# Substitutions in an antibody Fv against a HicB-like antitoxin domain protein

Target, a HicB-like antitoxin domain-containing protein from Eubacteriales: MKFIYPAVFSKTDDGSYQGYFPDLECCYAKGDTLEDAVDDANEAAYNWISLELSEEDCSLPSVSDISDMNLKEGDIVRNISVNIRFYEGWDE

Starting Fv: VH: QVQLQQSGPRLVRPSQTLSLTCAISGDSITKGGLAWSWIRQSPSRGLEWLGRTWYNIGWINDYAVSVKSRITVNPDTSRNQFTLQLNSVTPEDTALYYCARLNIIRLAFSIWGQGTLVTVSS VL: QSALTQPASVSGSPGQSITISCTGTSSDVRIIKYVSWYQQHPDKAPKVLLYEATKRSSGVSSRFSGSKSGNTASLTISGLQAEDQADYHCSSLLNESSIVFGGGTKLTVL

A model of the two together, with the target as the first chain:
């Protein structure tokens, strides 16, 4: 099953990138390039979602609309796609 | 605390459309991993899953084969509620109707509405 | 007929253990991997007891336990009490996008 969440990236003072997810609390990413930060965000989101889904009364946050985000000048928004398999033996 | 509040008419004439509403408080209808479901109960058939609506990269509807040609489940994000429409009803559709929240990963209906007894009769 | 079969009724005396079965009508053992169990008292909505065949829902007494073997999931109630008198339902995945319920079991505490 595929999940998509927007991530917000910004350039740091040392020229690297950092990212966060408005909808995934405490889910962060970083990289020397934007491409590296986006790859790190994919892994961070996969781990965050997998951990949340391991709980009994799990649910995932609703996806924020880009128009509702408080973006700064120079911020870059990317949609991060994560694939998770739910039902063992029922393969999608 | 998450709650489901049902509303709608309790008497429907044969051939008409049965229409029920389930209002959600304490959760968002667009939360991932959750499906918003309709289940009915009758003495002859017990509990019968009818269908669900849920958000994953857009709205997805899944319906039981037995009612697939007559059923529609519609989400309303602005009101945080969802509806059941069952067309062309007969007395066989007389039942106690529940809305319920399904955890899709656990396959558990963790939250149920109070139920609405709908009679289909002339 | 449902893809999940339950006995219509079971009975037991206070303090005893009872078991309610939920058997898939096909040989597909995947149907019982994700069985959930519900307790329903008269005029009340069902309440989830177990999920994934064996896992207890939060706040559910340890007197309720689940097991599975072959094509059958089982609910066991130990130390039977008068308030356990209710209807019990199993449900599971019928296919990737469909849910099914068993026919239900009326438990009588004698």
């Amino acid at each position: 099953m595929k999940f998509i969440y927007p991530a917000v990236f910004s350039k740091t003072d040392d020229g690297s990138y950092q990212g966060y997810f408005p909808d995934l609390e405490c889910c962060y990413a970083k990289g020397d390039t934007l491409e590296d930060a986006v790859d790190d965000a994919n892994e961070a989101a996969y781990n965050w979602i997998s951990l949340e889904l391991s709980e009994e009364d799990c649910s995932l946050p609703s996806v924020s609309d880009i128009s509702d985000m408080n973006l700064k000048e120079g911020d870059i928004v990317r949609n991060i796609s994560v694939n998770i398999r739910f039902y063992e033996g029922w393969d999608e | 605390q998450v709650q489901l509040q049902q509303s709608g008419p309790r008497l429907v004439r044969p051939s008409q459309t049965l229409s029920l509403t389930c209002a959600i408080s304490g959760d968002s209808i667009t939360k991932g991993g959750l499906a918003w479901s309709w289940i009915r109960q009758s003495p002859s058939r017990g509990l019968e899953w009818l269908g669900r609506t849920w958000y994953n990269i857009g709205w997805i509807n899944d319906y039981a084969v037995s009612v697939k040609s007559r059923i529609t489940v519609n989400p309303d994000t602005s009101r945080n509620q969802f509806t059941l429409q069952l067309n062309s009803v007969t007395p066989e559709d007389t039942a106690l109707y529940y809305c319920a929240r399904l955890n899709i990963i656990r396959l558990a209906f963790s939250i149920w509405g109070q139920g609405t007894l709908v009679t289909v009769s002339s | 007929q449902s893809a999940l079969t339950q006995p219509a009724s079971v009975s037991g005396s206070p303090g005893q253990s009872i078991t309610i079965s939920c058997t898939g009508t096909s040989s597909d053992v995947r149907i019982i991997k994700y069985v959930s169990w519900y307790q329903q008292h008269p005029d009340k909505a069902p309440k989830v007891l177990l999920y994934e065949a064996t896992k207890r829902s939060s706040g559910v007494s340890s007197r309720f336990s689940g097991s599975k073997s072959g094509n059958t999931a089982s609910l066991t109630i130990s130390g039977l009490q008068a308030e356990d008198q209710a209807d019990y339902h199993c449900s599971s995945l019928l296919n990737e996008s469909s849910i099914v319920f068993g026919g239900g079991t009326k438990l009588t505490v004698l």

The site includes the target's N-terminal strand (Met1 to Ile4), a helix end and acidic loop (Leu53 to Ser62), and an aromatic, acidic tail (Phe86 to Glu92). The heavy chain meets all three regions, while the light chain meets the tail and target Glu56. Numbering runs sequentially along each chain. All structures and binding outcomes here come from computation, not experiment.

Each round is compared with the parent sequence, the best design up to that point.

## Round 1: heavy-chain p.Gly33Leu

With p.Gly33Leu in CDR-H1, the Fv is predicted to bind more tightly and becomes the parent sequence. Glycine makes no lasting contact, whereas leucine nestles among target Phe3, Leu53, Cys58, Ser59, Leu60 and Phe86. Covering this largely hydrophobic pocket probably explains the gain. Heavy-chain Asn56 also reaches target Phe3, although light-chain Glu96 comes near the similarly charged target Asp91.

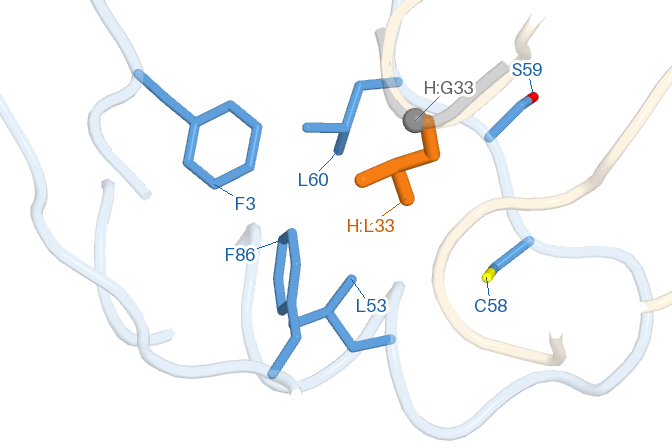
Heavy-chain p.Gly33Leu, with the old residue gray, the new one orange, and target residues including Phe3, Leu60 and Phe86 blue. In every panel, a dashed line is a polar contact in that particular model; the description keeps to bonds found in a majority of the models.

## Round 2: light-chain p.Arg56His

Predicted binding is essentially unchanged by p.Arg56His in CDR-L2, so the parent sequence stays. Both residues only graze target Glu56, which suggests that arginine's charge does little here.

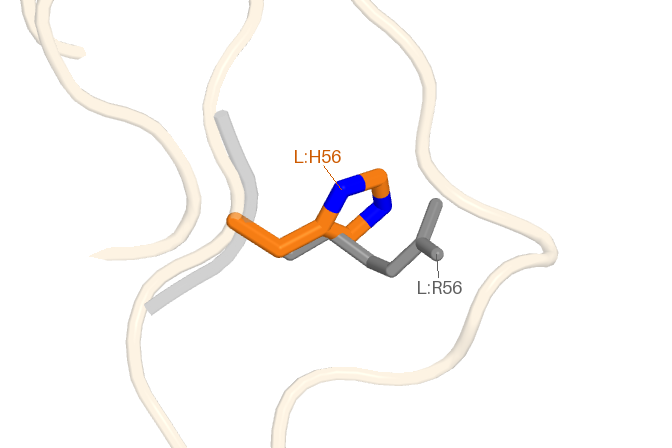
Light-chain p.Arg56His, with no target residue near enough to draw.

## Round 3: heavy-chain p.Leu34Thr

The CDR-H1 variant p.Leu34Thr is predicted to bind much more weakly and is dropped. Leucine rests against target Ser59, but the threonine variant cannot be placed reliably. A shorter side chain that branches near the backbone may support the loop poorly.

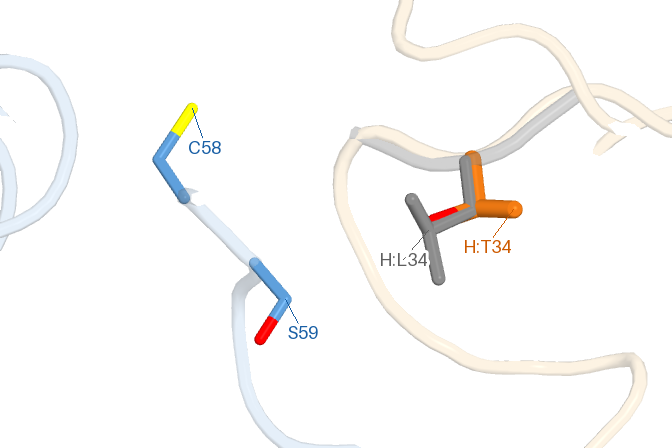
Heavy-chain p.Leu34Thr beside target Cys58 and Ser59.

## Round 4: light-chain p.Leu93Val

In CDR-L3, p.Leu93Val leaves predicted binding about level and is not kept. Leucine touches target Tyr87 and Trp90, while the smaller valine reaches only Trp90. Elsewhere, the losses include light-chain Tyr34's hydrogen bond to target Glu88, perhaps offset by a new one from heavy-chain Arg106 to the backbone of target Glu56.

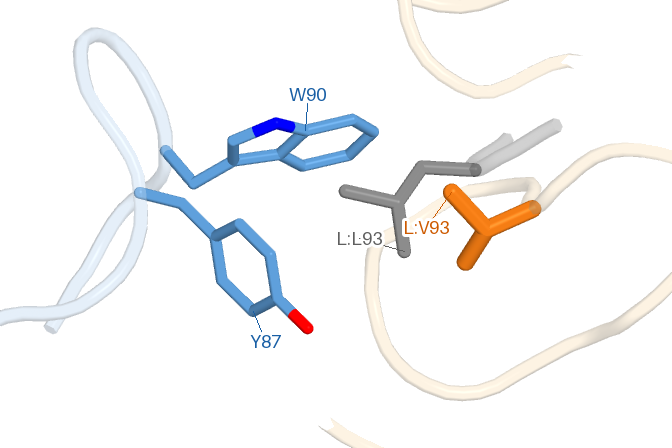
Light-chain p.Leu93Val with target Tyr87 and Trp90.

## Round 5: light-chain p.Asn95Met

Carrying p.Asn95Met in CDR-L3, the Fv is predicted to bind far more weakly, and asparagine stays. It only brushes target Trp90, and the methionine variant has no dependable bound model, so the contacts do not explain the loss.

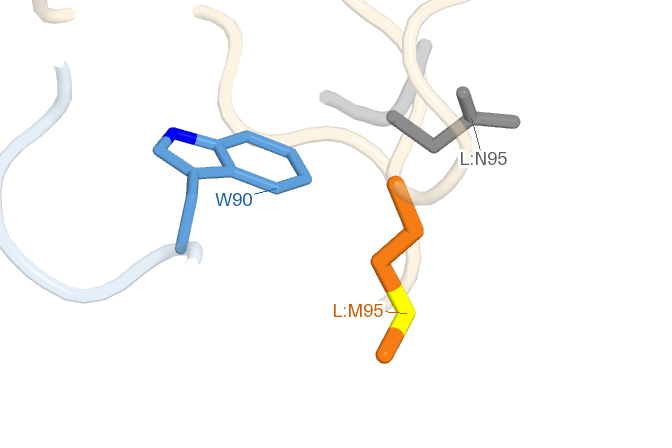
Light-chain p.Asn95Met overlaid on the parent sequence's pose, near target Trp90.

## Round 6: heavy-chain p.Thr30Val

The p.Thr30Val variant in CDR-H1 is predicted to bind more weakly and is set aside. Valine has threonine's shape but lacks the hydroxyl, and the hydrogen bond to target Ser62 gives way to a marginal touch. Heavy-chain Ser28 and Lys31 also lose their bonds to that serine, suggesting that threonine steadies a small polar network.

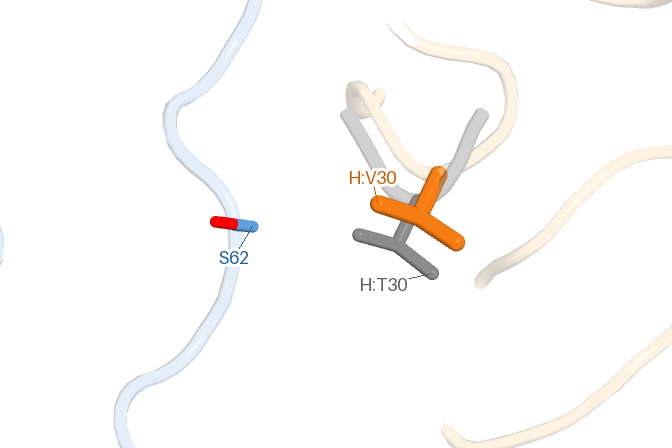
Heavy-chain p.Thr30Val next to target Ser62.

## Round 7: heavy-chain p.Leu34Val

With p.Leu34Val, the Fv is predicted to bind much more weakly, so leucine remains against target Ser59. The variant's placement is uncertain. Since nonpolar valine fares like threonine, leucine's length or branching seems to matter more than hydrophobicity alone.

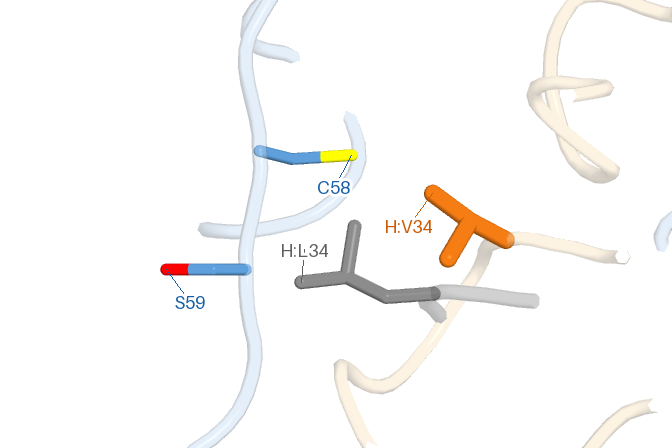
Heavy-chain p.Leu34Val beside target Cys58 and Ser59.

## Round 8: heavy-chain p.Gly32Asn

Predicted binding falls steeply with p.Gly32Asn in CDR-H1, which is discarded. Glycine forms a backbone-to-backbone hydrogen bond with target Leu60, while the variant yields no trustworthy arrangement. A side chain may crowd this close approach or disfavor the backbone shape it requires.

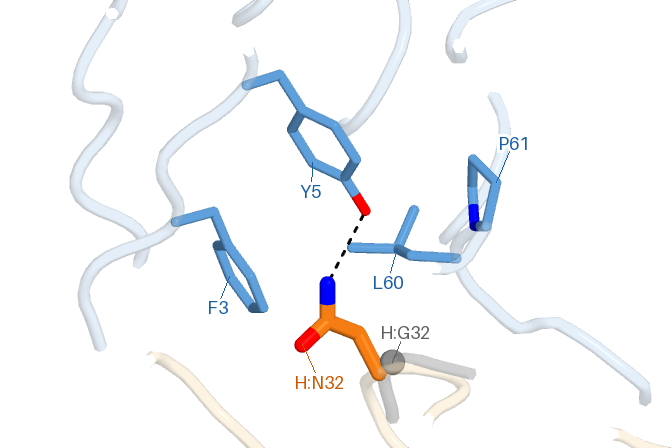
Heavy-chain p.Gly32Asn among target Phe3, Tyr5, Leu60 and Pro61.

## Round 9: heavy-chain p.Ile57Trp

The CDR-H2 variant p.Ile57Trp is predicted to bind more weakly, leaving the parent sequence in place. Isoleucine lies across target Lys2 and Ile4, but tryptophan retains only Ile4. Its broad, rigid ring probably fits this face of the strand less well.

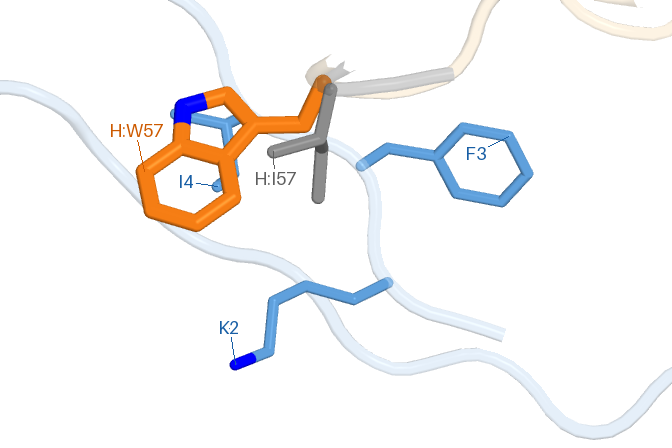
Heavy-chain p.Ile57Trp along target Lys2, Phe3 and Ile4.

## Round 10: heavy-chain p.Lys31Asn

After p.Lys31Asn in CDR-H1, the Fv is predicted to bind far more weakly, and lysine is retained. Lysine bonds to target Ser62 through its backbone, which asparagine could in principle also do. With no reliable model of the variant complex, the cause stays open.

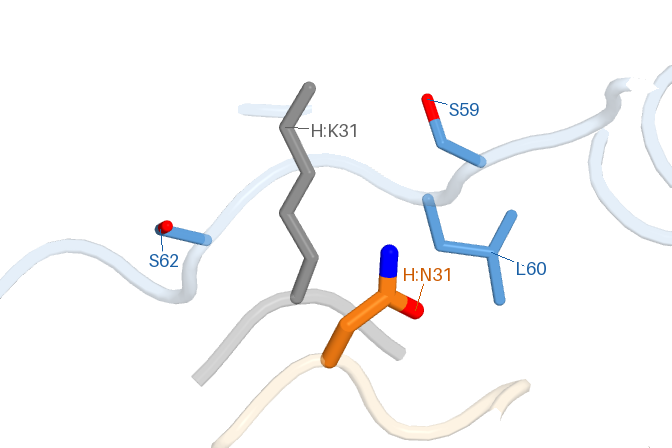
Heavy-chain p.Lys31Asn near target Ser59, Leu60 and Ser62.

## Round 11: heavy-chain p.Leu33Trp

The p.Leu33Trp variant is predicted to bind more weakly and is not adopted. Tryptophan keeps all of leucine's partners and adds target Ile49 and Glu52. Wider contact need not mean a better fit, and the bulky ring may strain the pocket.

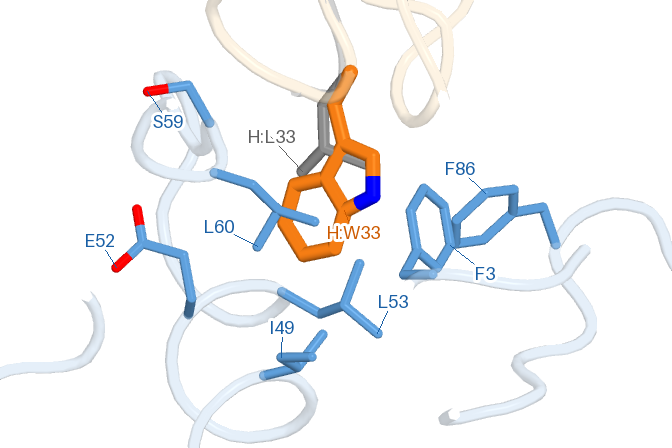
Heavy-chain p.Leu33Trp amid target residues including Phe3, Ile49, Glu52 and Phe86.

## Round 12: heavy-chain p.Gly32Tyr

Much weaker binding is predicted for p.Gly32Tyr, so glycine stays. The variant cannot be positioned with confidence, leaving the fate of the backbone bond to target Leu60 unknown. Together with asparagine, tyrosine points to a need for glycine's small size or flexibility.

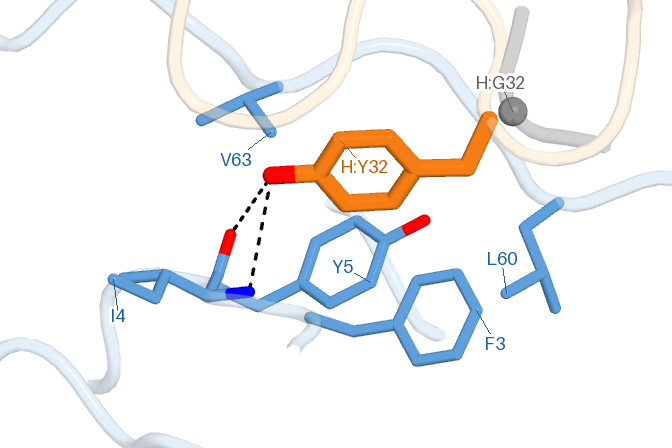
Heavy-chain p.Gly32Tyr with target Phe3, Ile4, Tyr5, Leu60 and Val63.

## Round 13: heavy-chain p.Leu33Thr

With p.Leu33Thr, the Fv is predicted to bind about as tightly as the parent sequence, which keeps leucine. Threonine touches only target Phe3 and Leu60, so reaching these without excess bulk may be enough. Light-chain Glu96 meanwhile trades one like-charge neighbor, target Asp91, for another, Glu92.

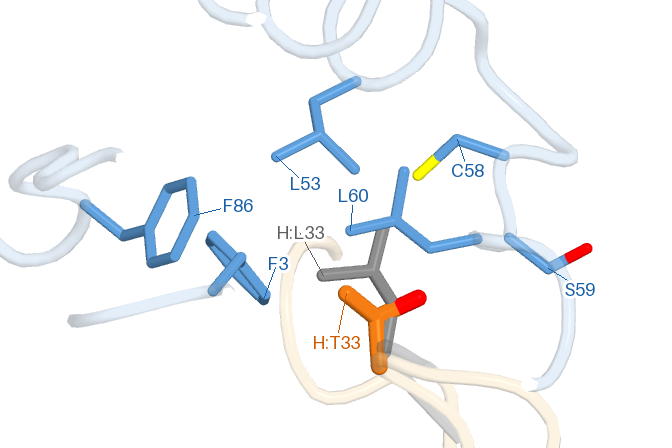
Heavy-chain p.Leu33Thr facing target residues including Phe3, Leu53 and Leu60.

## Round 14: heavy-chain p.Arg106Leu

The CDR-H3 variant p.Arg106Leu is predicted to bind more weakly and is dropped. Arginine donates hydrogen bonds to the backbone of target Leu53 and Glu55, where exposed carbonyls at the helix end likely suit a positive group. Leucine cannot do this and merely skims target Asp57. Light-chain contacts from Arg30 to target Gly89 and from Ser57 to target Glu56 also diminish.

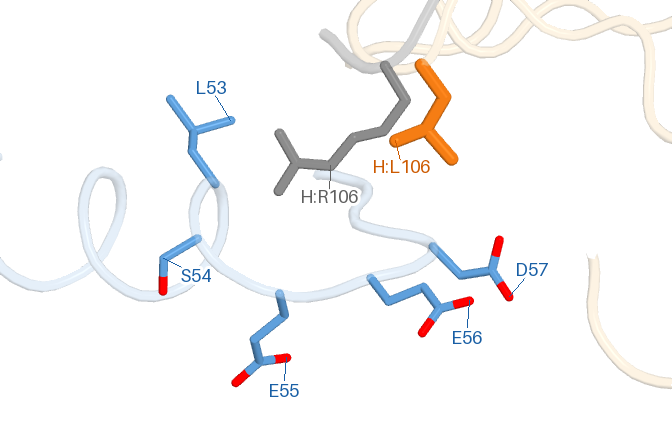
Heavy-chain p.Arg106Leu beside target Leu53 through Asp57.

## Round 15: light-chain p.Arg30Trp

In CDR-L1, p.Arg30Trp makes little difference to predicted binding and is not carried forward. Tryptophan keeps the contact with target Trp90 but loses arginine's packing and hydrogen bond at target Gly89. Light-chain Glu96 no longer sits close to target Asp91, and the reduced repulsion may compensate.

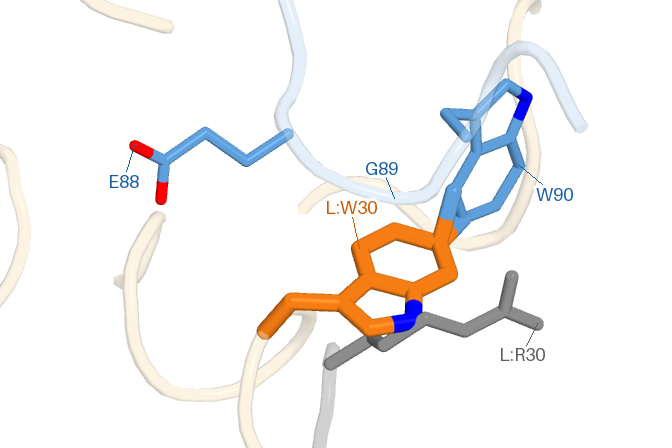
Light-chain p.Arg30Trp with target Glu88, Gly89 and Trp90.

## Round 16: heavy-chain p.Ile105Val

The p.Ile105Val variant in CDR-H3 is predicted to bind more tightly and becomes the parent sequence. Valine gives up target Leu53 while staying against Cys58 and Phe86. Neighboring heavy-chain Arg106 gains a hydrogen bond to the backbone of target Glu56. The smaller side chain may let the loop settle better, though the same bond appears without a net gain in round 4.

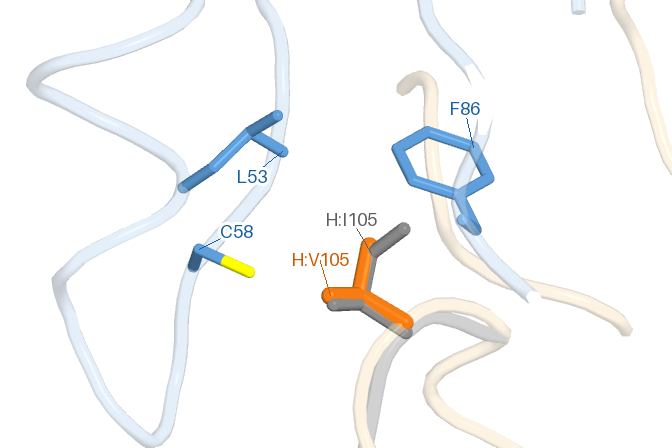
Heavy-chain p.Ile105Val near target Leu53, Cys58 and Phe86.

## Round 17: heavy-chain p.Ala108Lys

With p.Ala108Lys in CDR-H3, the Fv is predicted to bind more tightly, and the substitution joins the parent sequence. Alanine has no persistent partner, whereas the long, positive lysine forms salt bridges with target Glu56 and Asp57. These apparently outweigh the lost contacts of heavy-chain Ser28 with target Ser62 and light-chain Glu96 with target Asp91.

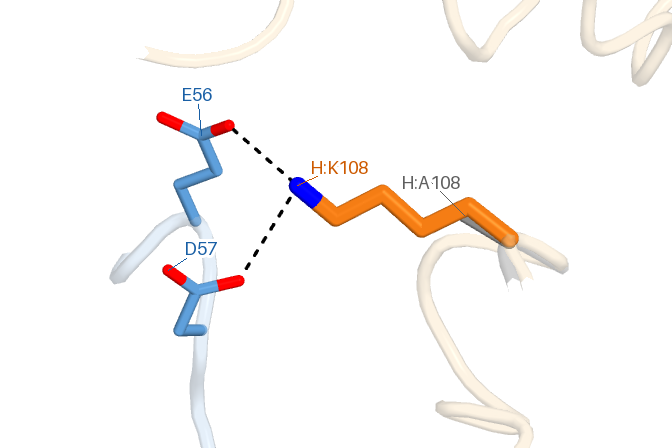
Heavy-chain p.Ala108Lys beside target Glu56 and Asp57.

## Round 18: heavy-chain p.Trp54Tyr

Predicted binding holds steady with p.Trp54Tyr in CDR-H2, and the parent sequence is unchanged. Either aromatic ring leans on target Met1, so the smaller one seems sufficient. Nearby, heavy-chain Asn56 shifts its packing from target Phe3 to Met1, which heavy-chain Ile104 no longer touches.

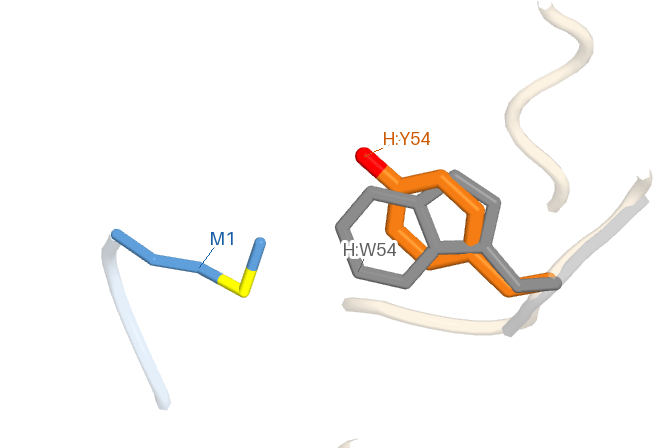
Heavy-chain p.Trp54Tyr next to target Met1.

## The resulting Fv

The best design combines heavy-chain p.Gly33Leu, p.Ile105Val and p.Ala108Lys. It is predicted to bind far more tightly than the starting Fv, with moderate confidence in the modelled interface.

Final Fv: VH: QVQLQQSGPRLVRPSQTLSLTCAISGDSITKGLLAWSWIRQSPSRGLEWLGRTWYNIGWINDYAVSVKSRITVNPDTSRNQFTLQLNSVTPEDTALYYCARLNIVRLKFSIWGQGTLVTVSS VL: QSALTQPASVSGSPGQSITISCTGTSSDVRIIKYVSWYQQHPDKAPKVLLYEATKRSSGVSSRFSGSKSGNTASLTISGLQAEDQADYHCSSLLNESSIVFGGGTKLTVL

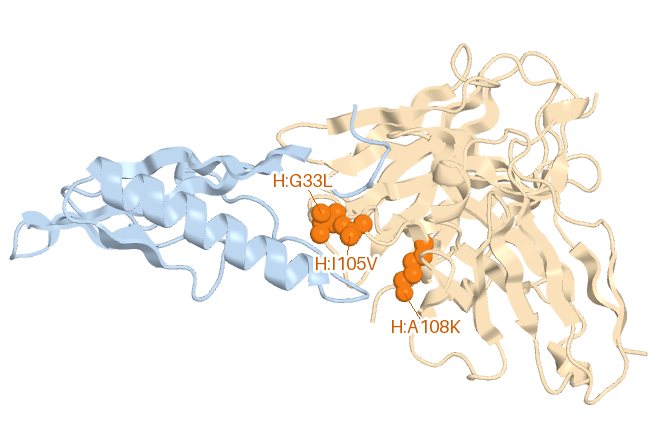
The whole final complex, with the target pale blue, the Fv pale orange and side chains that differ from the start as orange spheres.

## What this target wants from a binder

In CDR-H1, the predictions favor a medium-sized side chain at heavy-chain position 33 to meet target Phe3 and Leu60. Leucine and threonine both serve, while glycine and tryptophan do less well. Around it they favor heavy-chain Thr30 for its hydroxyl, along with Lys31, Gly32 and Leu34. Every replacement tried at those last three positions is expected to weaken binding sharply.

In CDR-H3, they favor compact heavy-chain Val105 against target Cys58 and Phe86, and long positive side chains nearby: heavy-chain Arg106 for the helix-end backbone and heavy-chain Lys108 for target Glu56 and Asp57. On the target's N-terminal strand, they prefer isoleucine to tryptophan at heavy-chain position 57 and accept tryptophan or tyrosine at 54.

Light-chain Arg30, Tyr34 and Leu93 cover the target's tail around Tyr87 and Trp90. That chain tolerates the substitutions tried at 30, 56 and 93, but not methionine at 95. Overall, the predictions argue against removing hydrogen-bond donors at heavy-chain positions 30 and 106, and against adding bulk simply to touch more of the target.